The target is a DUF2203 family protein from a SAR202 cluster bacterium.

Target sequence: MFTLDGAQNLIPFLKEICSSISPLRNKVKDLNVEIKTLQIRMQGNGGAASHNHLDKLNSDLKSTVTKINEKISDIEAKGIIIKSIDPGLFDFEYVKDGREVYLCWKEGEDNIAYWHEKDTGFAGREKL

Starting binder: MEESESEFRRRFAAFSAAFEILRDAGMSIDEALEFLLNKVFTPMSRETRERIVREIRERARKQ

Folding the sequences together gives this model.
């Protein structure tokens, strides 16, 4: 369970992580395009240089995905519930008027200003 | 030897998040599964791999 102040103190951390994930997601997209383009050109008949290039692209893809997973792990380690990474959408377990609810923060919002019932999600957000 | 249900759920969540990223990037279901199972989330027991594949495919069918 979070206090409102405790959750608010984590928003700068979330802003920084969301900012760092966006270029990594773009790199995954670019690497996938490069891999598919090279595979088409090779059609199983590539030489050693082409296979070495494909190996490097796959290695870069693995590294990039691993970096994203490390950042996801950092968020989860603080007890934050990840609903989406891009756009970033995060829930914090909270007690409001004796009931367990979620505080909700979406990437682009200045601070936590909304809560919702556990079963309604983002669409059911109400202002604090 | 067998992973607890709680440990499986945490591993599945991490795998599922990575899977969705690769899918959004344009990989097919099979491409994303093969890459993650063989390159990123290794080593993993055969039982755990088979369960992850089953649950991912079930989730994808409902989408």
């Amino acid at each position: 369970m979070f206090t409102l102040d405790g959750a608010q103190n984590l928003i700068p951390f979330l802003k920084e992580i969301c900012s760092s994930i966006s270029p990594l997601r773009n790199k995954v997209k670019d690497l996938n395009v490069e891999i598919k383009t090279l595979q088409i050109r090779m059609q199983g008949n590539g030489g050693a240089a082409s296979h070495n290039h494909l190996d490097k692209l796959n290695s870069d893809l693995k590294s990039t995905v691993t970096k994203i997973n490390e950042k996801i792990s950092d968020i989860e380690a603080k007890g934050i519930i990840i609903k989406s990474i891009d756009p970033g959408l995060f829930d914090f377990e909270y007690v409001k008027d004796g009931r367990e609810v979620y505080l909700c923060w979406k990437e682009g919002e200045d601070n936590i200003a909304y809560w919702h019932e556990k079963d309604t999600g983002f669409a059911g957000r109400e202002k604090l | 030897m067998e992973e607890s249900e709680s440990e499986f759920r945490r591993r599945f969540a991490a795998f599922s998040a990575a899977f969705e990223i690769l899918r959004d990037a344009g990989m097919s279901i099979d491409e994303a599964l093969e890459f993650l199972l063989n390159k990123v989330f290794t080593p993993m027991s055969r039982e755990t791999r088979e369960r992850i594949v089953r649950e991912i495919r079930e989730r994808a069918r409902k989408q």

None of these binders has been made or tested, so every structure and outcome is a computed prediction.

## Trial 1: Glu31

Once glutamine is introduced in place of the binder's Glu31, the predicted interaction weakens. Glu31, on the second helix, forms a salt bridge with target Lys36. Glutamine is similar in size but neutral and makes no steady contact, so the charge probably matters. The starting design remains the reference.

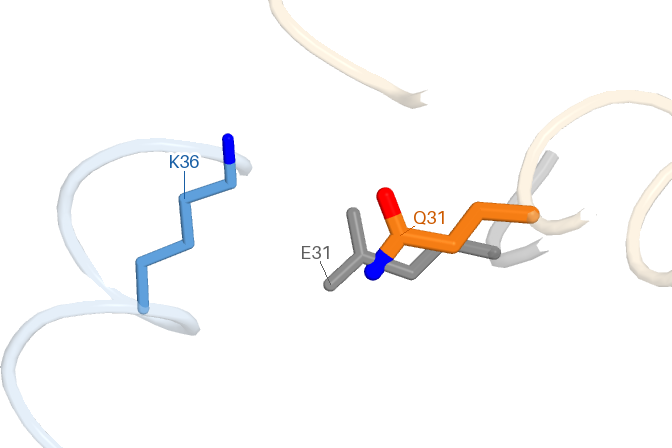
Glutamine (new, orange) in place of Glu31 (old, gray), with target Lys36 (blue). In every panel, a dashed line is a polar contact in that particular model; the text goes by what most predictions agree on, which may be fewer bonds.

## Trial 2: Phe12

Consider leucine in place of the binder's Phe12. It leaves predicted binding about the same. Neither side chain makes lasting contact with the target from this spot on the first helix, and the mutation is not kept.

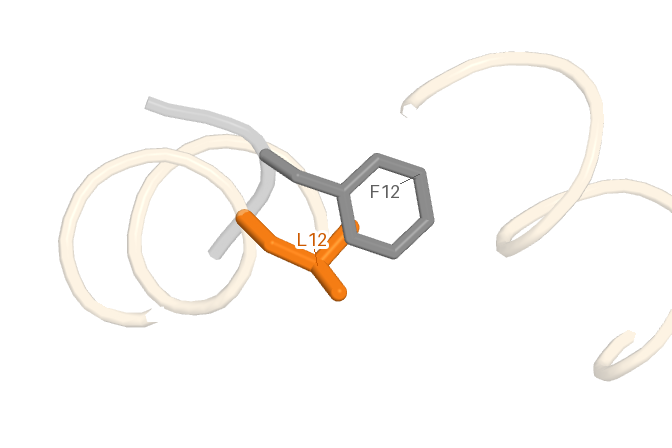
Leucine in place of Phe12, with no target residue near enough to draw.

## Trial 3: Phe35

With valine in place of the binder's Phe35, the computed affinity is about the same. The ring, on the second helix, rests against target Leu61 and Lys62, whereas valine meets Val65. Binder Leu22, Met27 and Val40 pick up target Val65, Leu61 and Asn69 respectively, while binder Ile21 leaves target Val28. The repacking may offset the missing ring. Phe35 stays.

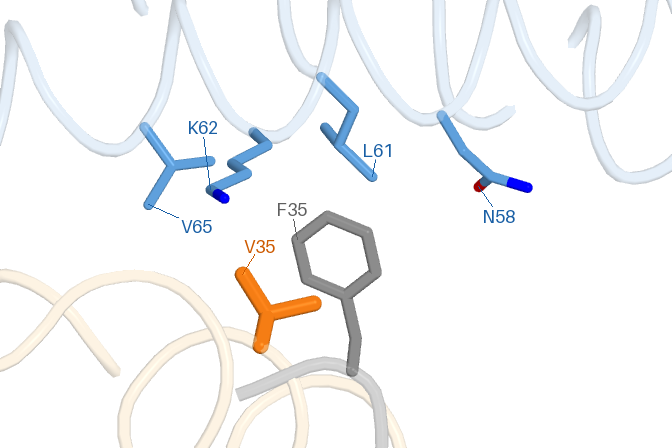
Valine in place of Phe35, with target Asn58, Leu61, Lys62 and Val65.

## Trial 4: Ala25

With glutamine in place of its Ala25, the binder is expected to bind far worse. This first-helix alanine nestles against target Val28 and Lys29, its backbone hydrogen-bonded to Asn32. The variant cannot be placed on the target with confidence, suggesting too little room for a long polar side chain. Ala25 stays.

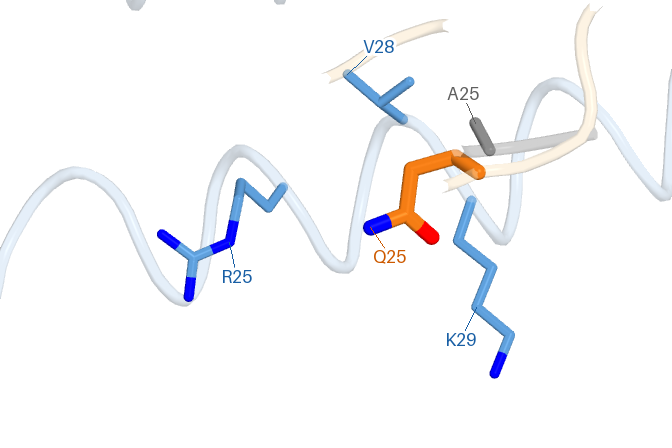
Glutamine in place of Ala25, with target Arg25, Val28 and Lys29.

## Trial 5: Gly26

Against the target, the variant with lysine in place of binder Gly26 is predicted to do worse than the reference. The backbone hydrogen bond from this loop position to target Lys36 survives, and binder Met27 gains contact with target Asn32, so the contacts don't explain the loss. The turn may need glycine's flexibility, and we keep it.

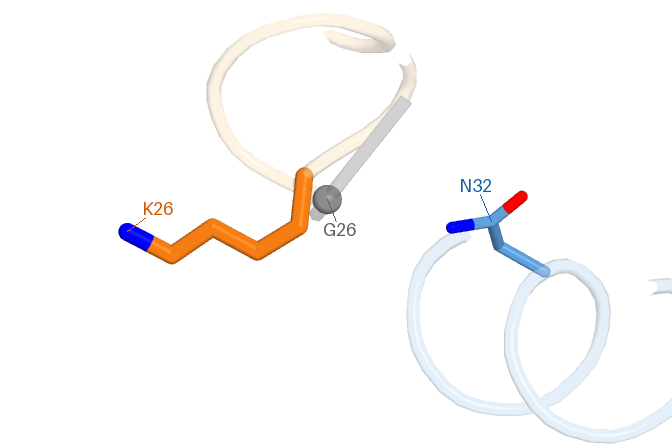
Lysine in place of Gly26, with target Asn32.

## Trial 6: Val40

Once isoleucine is introduced in place of the binder's Val40, the modelled interaction strengthens greatly. Valine, at the end of the second helix, lies against target Lys62 and Val65. Isoleucine holds both and reaches Asn69. Binder Ala17 also gains target Ile85, while binder Ile21 loses target Val28. The extra carbon probably fills space while preserving valine's branching next to the backbone. This becomes the reference.

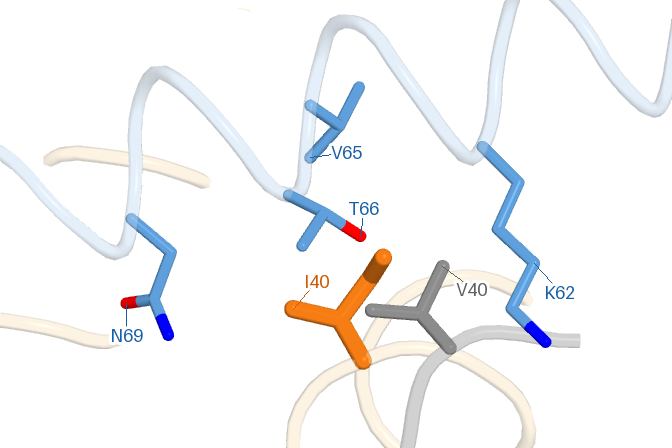
Isoleucine in place of Val40, with target Lys62, Val65, Thr66 and Asn69.

## Trial 7: Phe41

Take tyrosine in place of the binder's Phe41. It hurts predicted binding. From the loop after the second helix, both rings lean on target Asn69, and tyrosine adds a hydrogen bond to it. That bond may not repay the cost of stripping water from the hydroxyl. The reference stands.

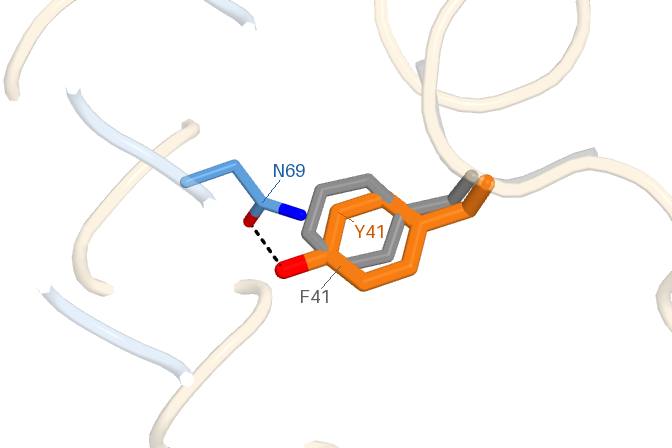
Tyrosine in place of Phe41, with target Asn69.

## Trial 8: Phe41

With methionine in place of the binder's Phe41, the computed affinity is far lower. The flexible chain only grazes target Asn69, where the ring sits against it. Together with tyrosine, this suggests a preference for a flat, wholly nonpolar ring. Phe41 stays.

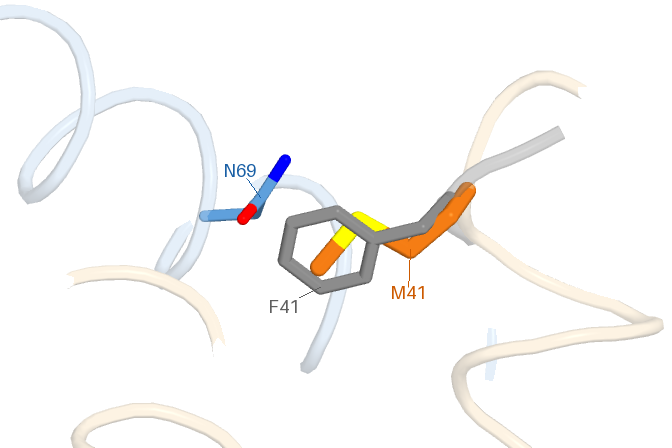
Methionine in place of Phe41, with target Asn69.

## Trial 9: Phe12

With leucine in place of its Phe12, now alongside Ile40, the binder is expected to bind about as well as the reference. Again neither residue engages the target steadily, and the mutation is set aside.

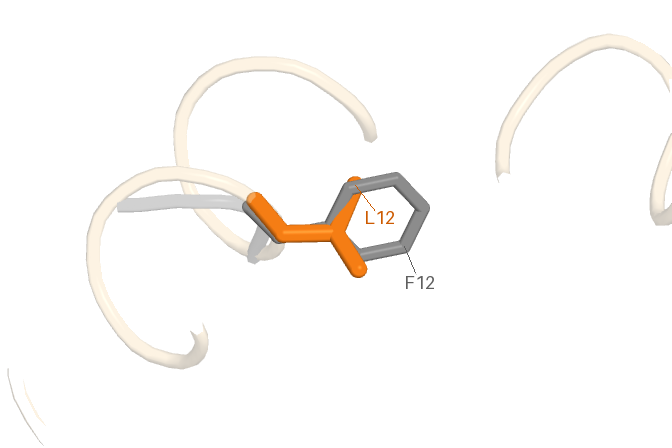
Leucine in place of Phe12, with no target residue close enough to show.

## Trial 10: Glu31

The variant with lysine in place of binder Glu31 is predicted to perform worse than the reference. The salt bridge to target Lys36 disappears, and nothing steady replaces it. Neutral and positive substitutes both fall short, which points to a need for negative charge. Glu31 stays.

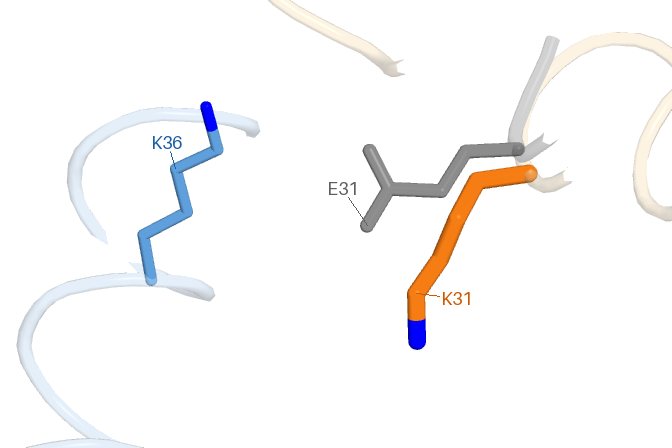
Lysine in place of Glu31, with target Lys36.

## Trial 11: Ile40

Once leucine is introduced in place of the binder's Ile40, the predicted interaction weakens sharply. Leucine retains target Lys62 and Val65 but misses Asn69. Binder Ala17, Ile21 and Phe35 lose target Ile85, Arg25 and Val65 respectively, though Ile21 regains Val28. The two residues are isomers, so shape is the likely cause: branching farther from the backbone seems to shift how the binder sits. Ile40 stays.

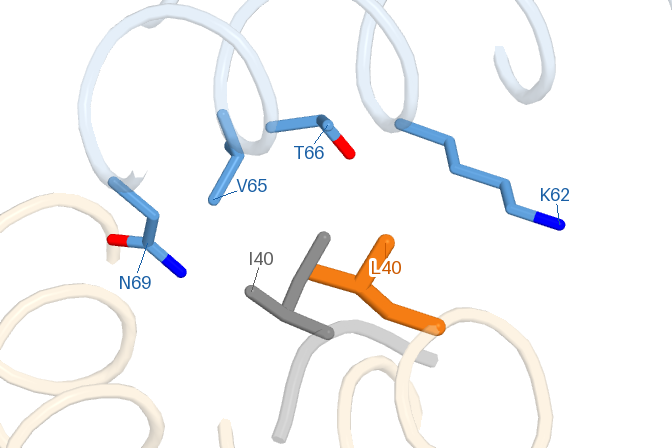
Leucine in place of Ile40, with target Lys62, Val65, Thr66 and Asn69.

## Trial 12: Asp24

Now consider tyrosine in place of the binder's Asp24. It hurts modelled binding. This first-helix aspartate, salt-bridged to target Arg25 in the starting design, lies near the like charge of target Asp86 in the reference. Tyrosine removes that pairing and only brushes Asp86, so the contacts leave the loss unexplained. Asp24 stays.

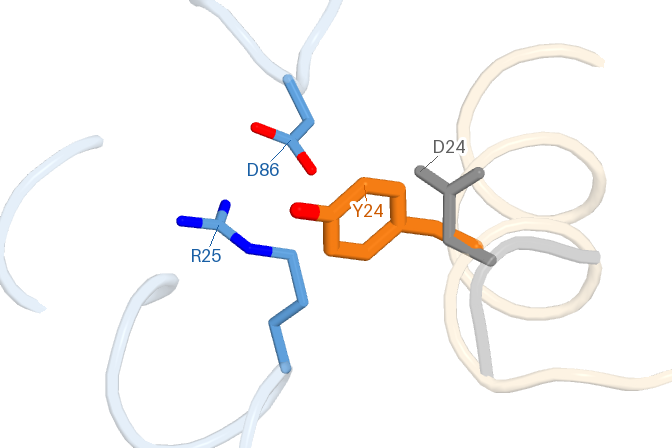
Tyrosine in place of Asp24, with target Arg25 and Asp86.

## Trial 13: Ala25

With glutamine in place of the binder's Ala25, this time alongside Ile40, the predicted affinity is far lower. Alanine's fit against target Val28, Lys29 and Asn32 again gives way to an uncertain binding arrangement. Crowding remains the likely reason, and the reference stands.

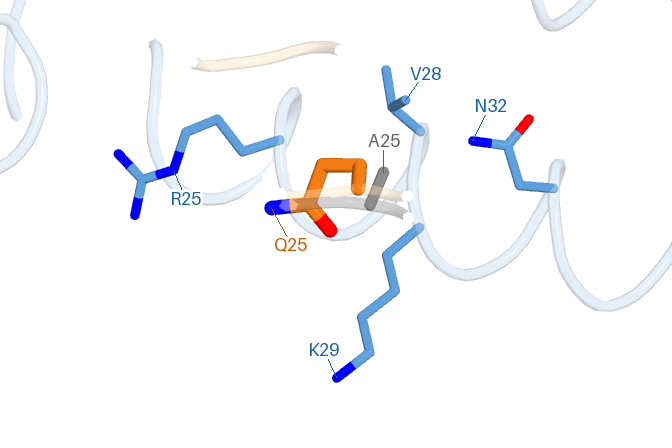
Glutamine in place of Ala25, with target Arg25, Val28, Lys29 and Asn32.

## Trial 14: Ile21

With valine in place of its Ile21, the binder is expected to bind worse. From the first helix, isoleucine spans target Arg25, Ile68 and Ile85. Valine keeps the first two but loses Ile85, apparently one carbon short of covering this hydrophobic patch. We keep isoleucine.

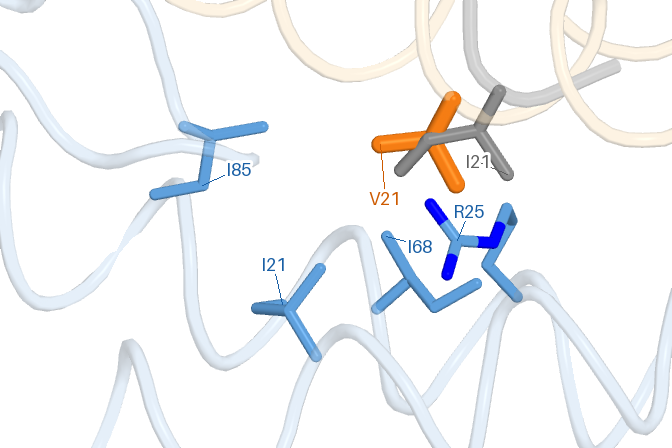
Valine in place of binder Ile21, with the target's own Ile21, Arg25, Ile68 and Ile85.

## Trial 15: Ala18

The variant with leucine in place of binder Ala18 is predicted to outperform the reference. Alanine, on the first helix, hardly reaches target Ile72, whereas leucine settles against Val65, Ile68, Asn69 and Ile72. It probably fills a gap over this largely hydrophobic face of the target helix. The new reference carries Leu18 and Ile40.

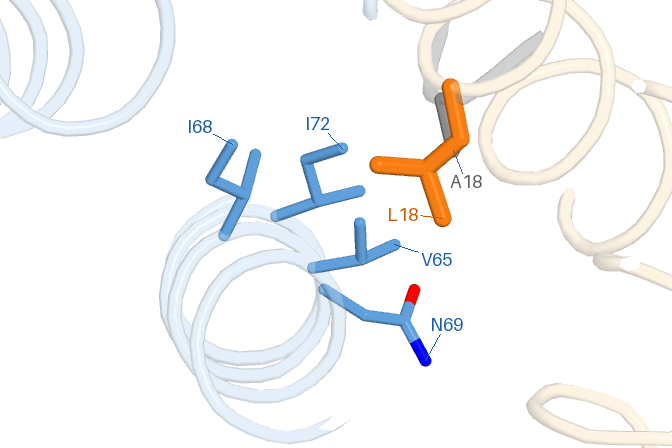
Leucine in place of Ala18, with target Val65, Ile68, Asn69 and Ile72.

## Trial 16: Ile40

Once threonine is introduced in place of the binder's Ile40, the computed interaction weakens greatly. In this reference isoleucine rests on target Val65, while threonine holds no steady contact. Binder Phe41 gains target Thr66, and binder Ala17 loses target Ile85. Threonine also branches next to the backbone but is smaller and polar, so branching alone seems insufficient. Ile40 stays.

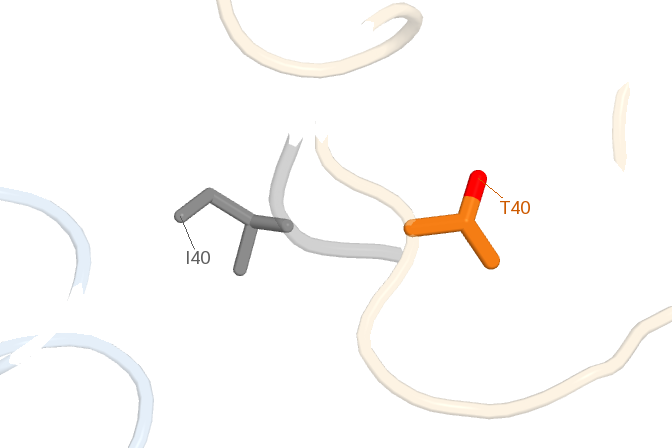
Threonine in place of Ile40, with the old binder overlaid on the new pose and no target residue near enough to draw.

## What the target wants

The best design comes from trial 15 and carries leucine in place of Ala18 and isoleucine in place of Val40. Its interface is modelled with confidence, and it is predicted to bind far better than the starting design.

Final binder: MEESESEFRRRFAAFSALFEILRDAGMSIDEALEFLLNKIFTPMSRETRERIVREIRERARKQ

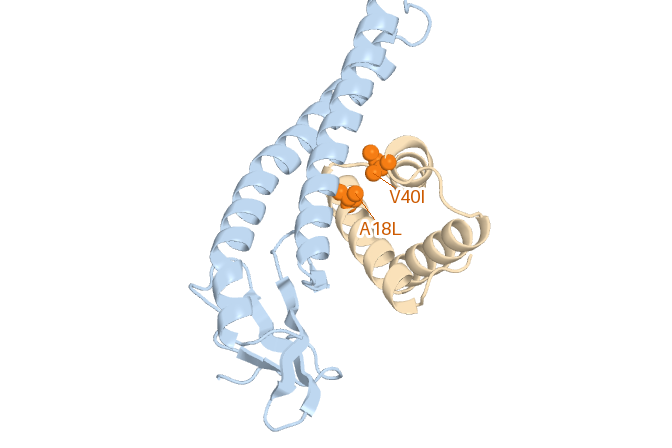
The final complex, with the target pale blue, the binder pale orange and the changed side chains as orange spheres.

The predictions favor well-fitted hydrophobic side chains over target Val65, Ile68, Ile72 and Ile85. On the binder, that means leucine at 18, isoleucine at 21 and isoleucine at 40, with Ala17 also meeting target Ile85. Binder Phe35 covers target Leu61, Lys62 and Val65, though valine does about as well in the starting design. Around this core, the predictions favor a small alanine at 25, glycine at 26 and a negative glutamate at 31 facing target Lys36. They also prefer phenylalanine at 41, although it is not among the final model's steady contacts.

They argue against bulk at binder positions 24 to 26, losing the charge at 31, shortening Ile21, leucine or threonine at 40, and tyrosine or methionine at 41. An added hydrogen bond, or relief from a nearby like charge, is not enough by itself to improve predicted binding here.